Mutating a nanobody against a response regulator receiver domain

The starting design was a nanobody that sat with its CDR3 loop along a strand of the target, a response regulator receiver domain-containing protein. All structures and binding effects here were computed, not measured.

Target: MTGSKILIVEDEADHGVELKRILERNGHKVLGPAPDCSSALEILWRERPDFAFVDTHLGSETCEAVLEECEKQDVPVIITTSMNLGTPGFIGTRSSIGKPLAEDEVNTAVLRLSA

Starting nanobody: QVQLVESGGGLVQAGGSLRLSCAASGRTSNLYATGWYRQAPGKQRELVAAIYRDGTTEYGDFVKGRFTISRGNAKNTVYLQMNSLSVEDTAVYYCAAGRYYTLGADLSDESTADYWGQGTQVTVSS

This is the structural model for those sequences.
């Protein structure tokens, strides 16, 4: 397996599946998607990822415990929440899903955090 | 926690140069970018320059090639070389750093920064 080990924390199934496809297509191993804070924490306690993509608004709750655990383990975090809800782009609408620009944003983020 | 300390500000004549420094300490390993914002009196804070972990850089439109951001040997210090200064560059310059990379946002949005320094005054006289 080449590439990085990447955790996805996301409760919206369509968003998690699309991000997982992008990352796997680019040679990464995906942990999750974890749909809630407790399952994300269980993954972090068992297996340290190289990076995490985190939606900090999982359902009706903020998942700051996941962010704190990532900081404790020195796991870089990529945030998806604010982009997905009110802004055209990465995974916010069906017309934007699968566009090369959105995949490029994911790949750029991974590269910037890999240095 | 991360602490950011700026230095190098001061008074300079128009056309002159200054070099600002930002020293980062604490848990710096997860910072994805470090850079500079500025705020002139009565204006909103705006991005001056940023350098990402991978060494790529970003500049505010007003910079127009006059400023250069770079990282020091120890990687915990970031510099802003400011050349061809004009009175419009007078502002408080803040070092800032981001811990959480937000997809689709860019560094021109100051909410992308999680840590801030106290600021250093740059004053350009005519």
């Amino acid at each position: 397996m080449t590439g990085s080990k990447i955790l996805i924390v996301e409760d919206e199934a369509d968003h998690g599946v699309e991000l997982k496809r992008i990352l796997e297509r680019n040679g990464h191993k995906v942990l999750g998607p974890a749909p809630d804070c407790s399952s994300a924490l269980e993954i972090l306690w068992r297996e340290r990822p190289d990076f995490a993509f985190v939606d900090t608004h999982l359902g009706s709750e903020t998942c700051e415990a996941v962010l704190e655990e990532c900081e404790k383990q020195d796991v870089p975090v990529i945030i998806t929440t604010s982009m997905n809800l009110g802004t055209p782009g990465f995974i916010g609408t069906r017309s934007s899903i699968g566009k090369p620009l959105a995949e490029d944003e994911v790949n750029t983020a991974v590269l910037r955090l890999s240095a | 926690q991360v602490q950011l300390v700026e230095s190098g500000g001061g008074l300079v004549q128009a056309g002159g140069s200054l070099r600002l420094s930002c020293a980062a300490s604490g848990r710096t390993s997860n910072l994805y970018a470090t850079g500079w914002y500025r705020q002139a009196p009565g204006k909103q804070r705006e991005l001056v320059a940023a350098i990402y972990r991978d060494g790529t850089t970003e500049y505010g439109d007003f910079v127009k090639g006059r400023f250069t951001i770079s990282r020091g040997n120890a990687k915990n210090t970031v510099y802003l070389q400011m050349n061809s200064l004009s009175v419009e560059d007078t502002a408080v310059y803040y070092c800032a750093a981001g811990r959480y990379y937000t997809l689709g946002a860019d560094l021109s949005d100051e909410s992308t920064a999680d840590y801030w320094g106290q600021g250093t005054q740059v004053t350009v006289s005519s």

Numbering is sequential along each chain, not by an antibody scheme. In CDR3, Tyr101 and Leu103 made backbone hydrogen bonds to the target's Val77 to Ile79 strand, while their side chains and Tyr100 covered nearby hydrophobic residues. CDR1 lay against target Glu71 and Asp74, and CDR2 met target Arg112.

With Leu103Asp, the modelled complex seemed far more loosely bound. The leucine had packed against target Ile78, Thr80, Glu105 and Val106, whereas the variant could not be placed reliably. Burying a carboxylate in a greasy patch beside a glutamate was probably too costly.

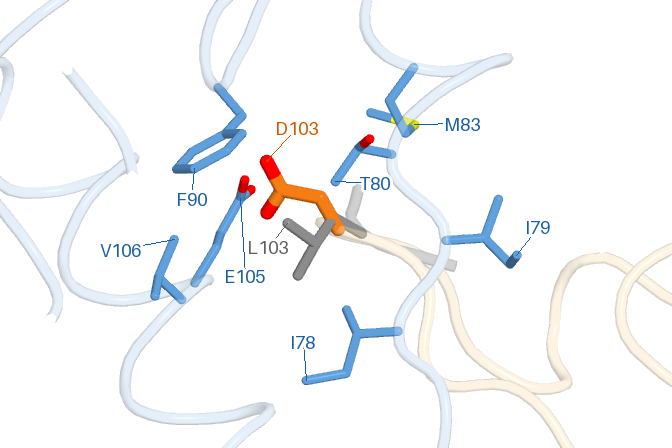
Leu103Asp overlaid on the earlier pose near target Ile78, Glu105 and Val106, with the old side chain gray, the new one orange and target residues blue. In every panel, a dashed line is a polar contact in that particular model; the text goes by what most predictions agree on, which may be fewer bonds.

Scoring Arg27Asp suggested much poorer binding. This CDR1 arginine had hydrogen-bonded to the backbone of target Glu71, and no convincing pose emerged without it. Aspartate cannot donate that bond and may have been repelled by the acidic surface.

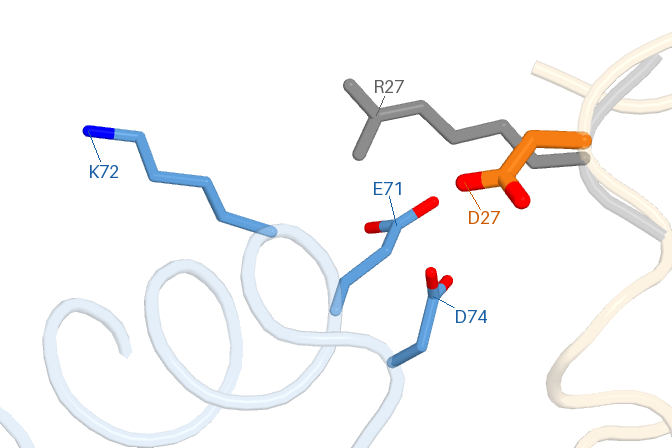
Arg27Asp overlaid on the earlier pose near target Glu71, Lys72 and Asp74.

As for Arg99Ser, predicted binding suffered. The CDR3 arginine had formed a salt bridge with target Glu71, while the short, neutral serine made no lasting contact, which likely explains the drop.

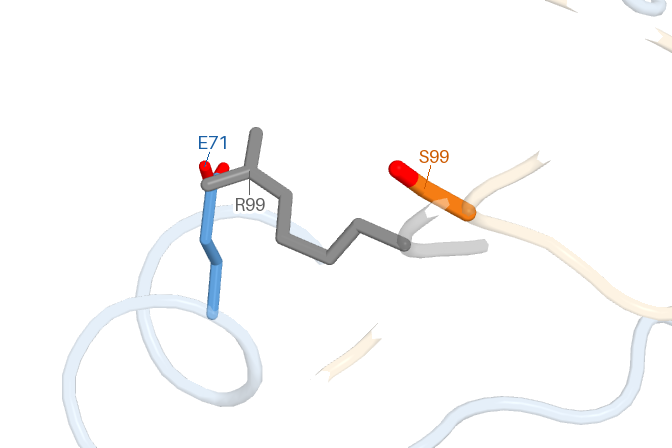
Arg99Ser beside target Glu71.

Computed against the starting design, Asn30Ser came out positive for binding and became the best design so far. In CDR1, asparagine had rested against target Asp74 alone, whereas serine also reached Val75 and Pro76, perhaps because its smaller size let the loop settle closer. Binder Arg53 gained a hydrogen bond to the backbone of target Leu113, though binder Thr102 eased away from target Ile79.

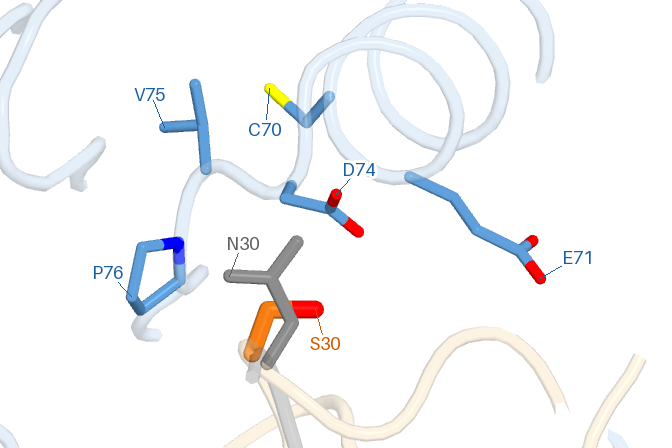
Asn30Ser beside target Asp74, Val75 and Pro76.

Asp109Leu was flagged for a large predicted affinity loss. The CDR3 aspartate had only grazed target Ser95, yet the variant had no dependable placement. The contacts do not explain this result.

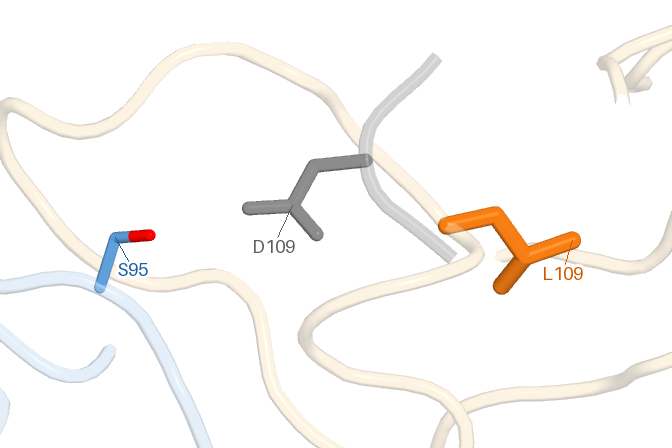
Asp109Leu overlaid on the earlier pose near target Ser95.

Next, Arg27Ile + Thr56Ile + Tyr101Val versus the best design so far: the variant was predicted to bind far more weakly, and its pose was uncertain. Binder Arg27 had contacted target Glu71 and Lys72, Thr56 in CDR2 had skimmed target Arg112, and Tyr101 had lain against target Ile78, Ala109, Arg112 and Leu113. Losing the ring is a plausible cause, but the three effects cannot be separated.

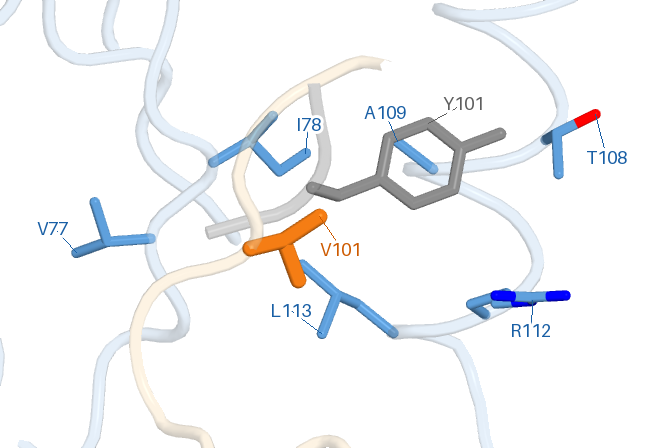
Tyr101Val among target Ile78, Ala109, Arg112 and Leu113.

With Gly104Ser, the predicted complex seemed much looser and had no trustworthy arrangement. The glycine had hardly met target Glu105, so lost contacts say little. CDR3 may need a glycine backbone conformation here, or may lack room for a side chain.

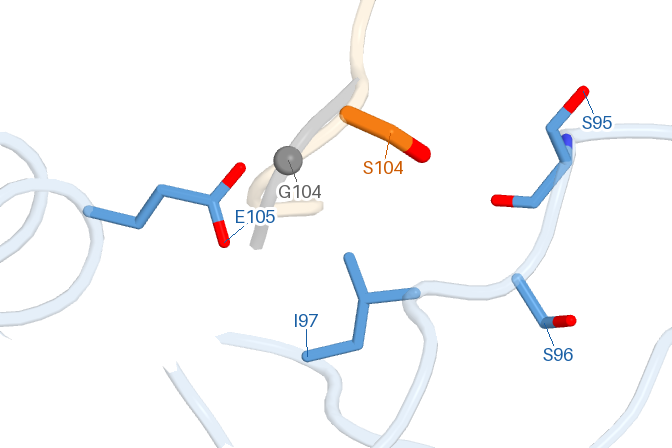
Gly104Ser near target Ser95, Ser96, Ile97 and Glu105.

Evaluating Tyr101Arg suggested far poorer binding, with no reliable pose. The tyrosine had filled a largely hydrophobic site between target Ile78, Ala109, Arg112 and Leu113. Arginine presumably fitted it badly and brought a like charge close to target Arg112.

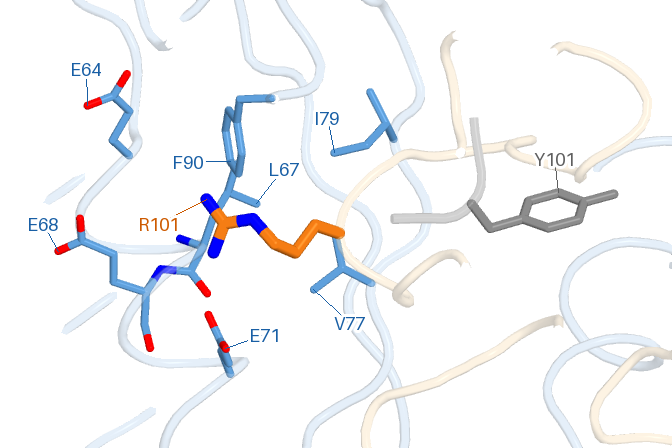
Tyr101Arg overlaid on the earlier pose, with target Leu67, Glu71, Val77 and Ile79.

When Arg27Asp was tried on the design carrying Ser30, predicted binding suffered badly. Here the arginine had leaned on target Glu71 and Lys72 and bonded to the latter's backbone. The aspartate variant again could not be placed with confidence, consistent with charge repulsion.

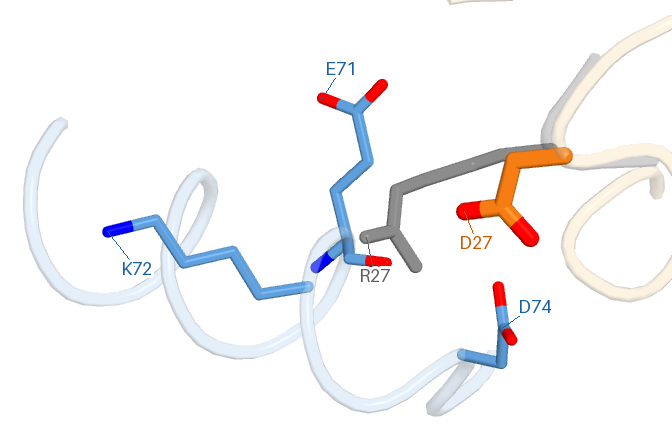
Arg27Asp overlaid on the earlier pose beside target Glu71, Lys72 and Asp74.

For Asp54Asn, the computed outcome was strongly positive, and the mutation was kept. The CDR2 aspartate had simply packed against target Leu111 and Arg112. Asparagine retained that packing and added a hydrogen bond to the Leu111 backbone and a backbone-to-backbone bond with Arg112. Binder Glu58 also gained a salt bridge to target Arg112. An amide can donate to the exposed carbonyls at a helix end, which repel a carboxylate, and that probably let CDR2 seat better.

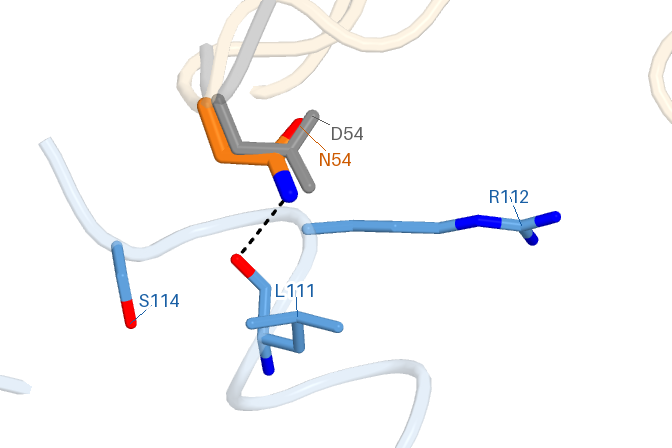
Asp54Asn beside target Leu111, Arg112 and Ser114.

Ser29Gly + Tyr32Val + Thr102Ile was flagged for a predicted affinity gain, and all three were carried forward. In CDR1, Gly29 gave up a hydrogen bond to target Asp74, and Val32 kept the tyrosine's contact with target Leu113. In CDR3, Ile102 packed against target Ile79 and Thr93, where threonine had only brushed Ile79. Binder Asp109 gained a salt bridge to target Arg94, while binder Arg99 lost its bridge to target Glu71. The extra hydrophobic packing may have helped, but no mutation was tested alone.

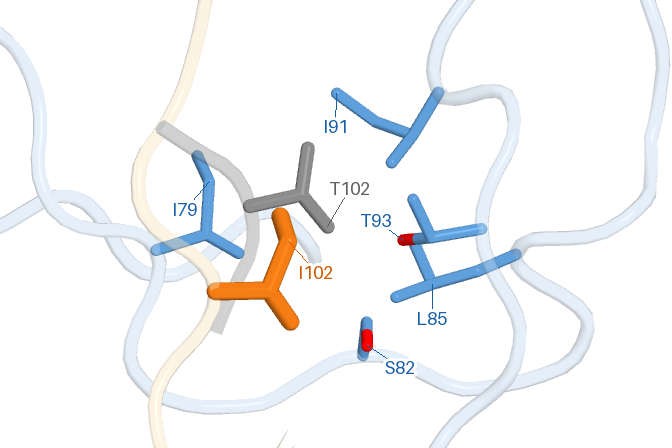
Thr102Ile near target Ile79, Ile91 and Thr93.

Then Thr56Ser versus the best design so far: the two were predicted to bind about equally, so threonine stayed. Both residues merely skimmed target Arg112, suggesting that the methyl group mattered little.

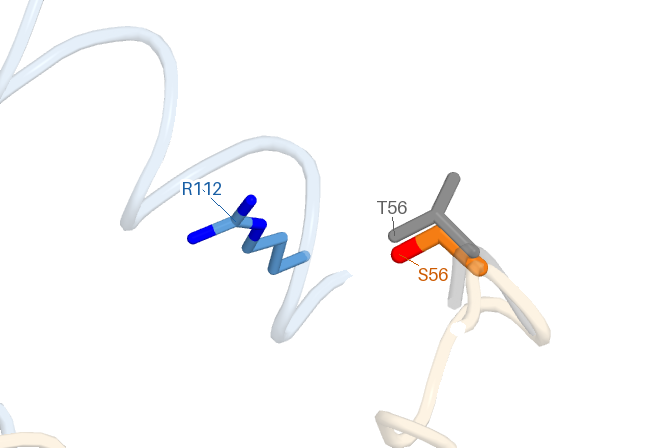
Thr56Ser beside target Arg112.

With Leu103Gly, the modelled complex seemed more loosely bound. Leucine's packing against target Ile78, Glu105 and Val106 disappeared along with its backbone bond to Ile79, leaving glancing contact with target Ile79 and Leu101. Since glycine adds no charge, the site appears to need nonpolar bulk as well as to disfavor aspartate.

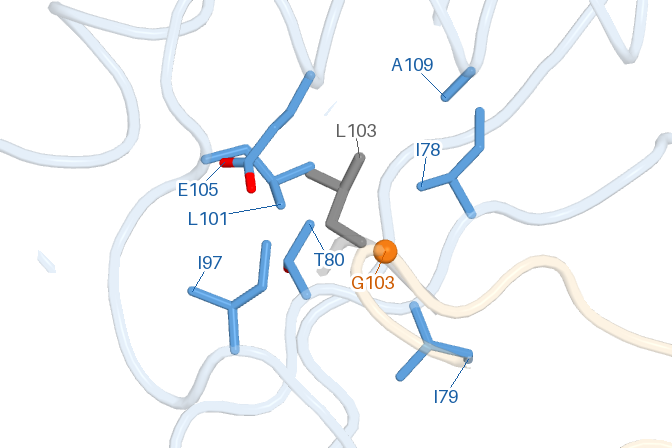
Leu103Gly near target Ile78, Ile79, Leu101 and Glu105.

Scoring Ala105Gly suggested essentially unchanged binding, and it was not kept. Neither residue at this CDR3 position made steady contact with the target.

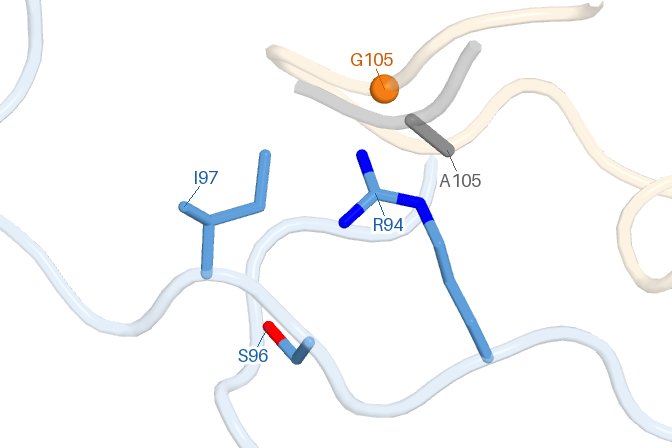
Ala105Gly near target Arg94, Ser96 and Ile97.

As for Asp114Ser, predicted binding was about the same, so this CDR3 aspartate remained. Neither side chain engaged the target. The salt bridge from binder Arg99 to target Glu71 returned while that from binder Asp109 to target Arg94 went, possibly an even trade.

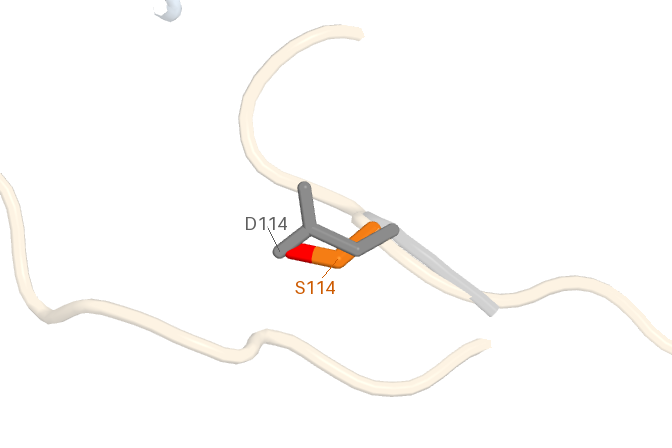
Asp114Ser, with no target residue close enough to draw.

Computed against the best design so far, Gly29Val came out flat for binding and was not adopted. Valine packed against target Asp74, which glycine had scarcely reached, and the same two salt bridges traded places. The added contact brought no evident benefit.

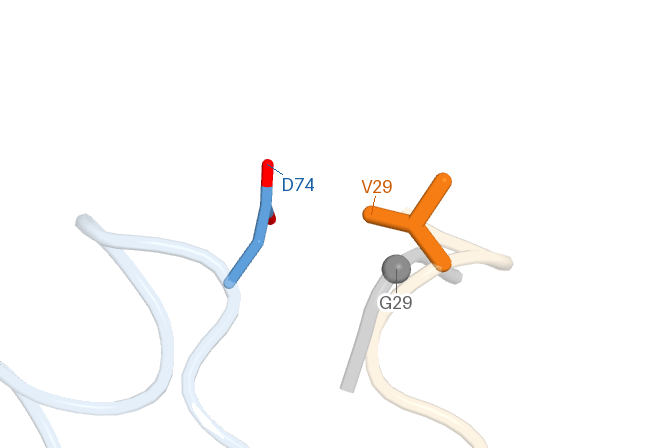
Gly29Val beside target Asp74.

The best design overall carried Ser29Gly + Asn30Ser + Tyr32Val + Asp54Asn + Thr102Ile. It had a confidently modelled interface and was predicted to bind far better than the start.

Final nanobody: QVQLVESGGGLVQAGGSLRLSCAASGRTGSLVATGWYRQAPGKQRELVAAIYRNGTTEYGDFVKGRFTISRGNAKNTVYLQMNSLSVEDTAVYYCAAGRYYILGADLSDESTADYWGQGTQVTVSS

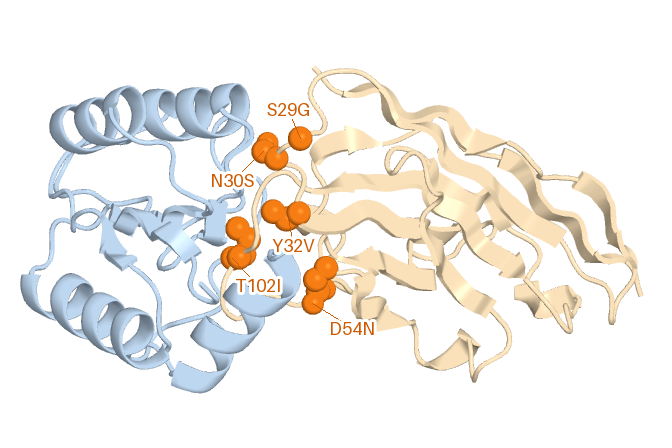
The final complex, with the target pale blue, the binder pale orange and the changed side chains as orange spheres.

Against this target, the predictions favor a CDR3 that pairs its backbone with target Val77 and Ile79 and covers the surrounding surface with aromatic or aliphatic side chains: binder Tyr100, Tyr101, Ile102 and Leu103. They also favor keeping binder Gly104 and Asp109, for less clear reasons. At the target's helix end around Leu111 and Arg112, they favor a neutral hydrogen-bond donor at binder position 54, with Tyr52, Arg53 and Glu58 alongside. Near target Glu71 and Asp74, they favor arginine at binder 27, a small serine at 30 and arginine at 99, although that last salt bridge came and went.

Binder positions 29, 56, 105 and 114 tolerated the changes tried. The predictions argue against an acid at binder 27, 54 or 103, arginine in place of the ring at 101, and stripping the side chain from 103.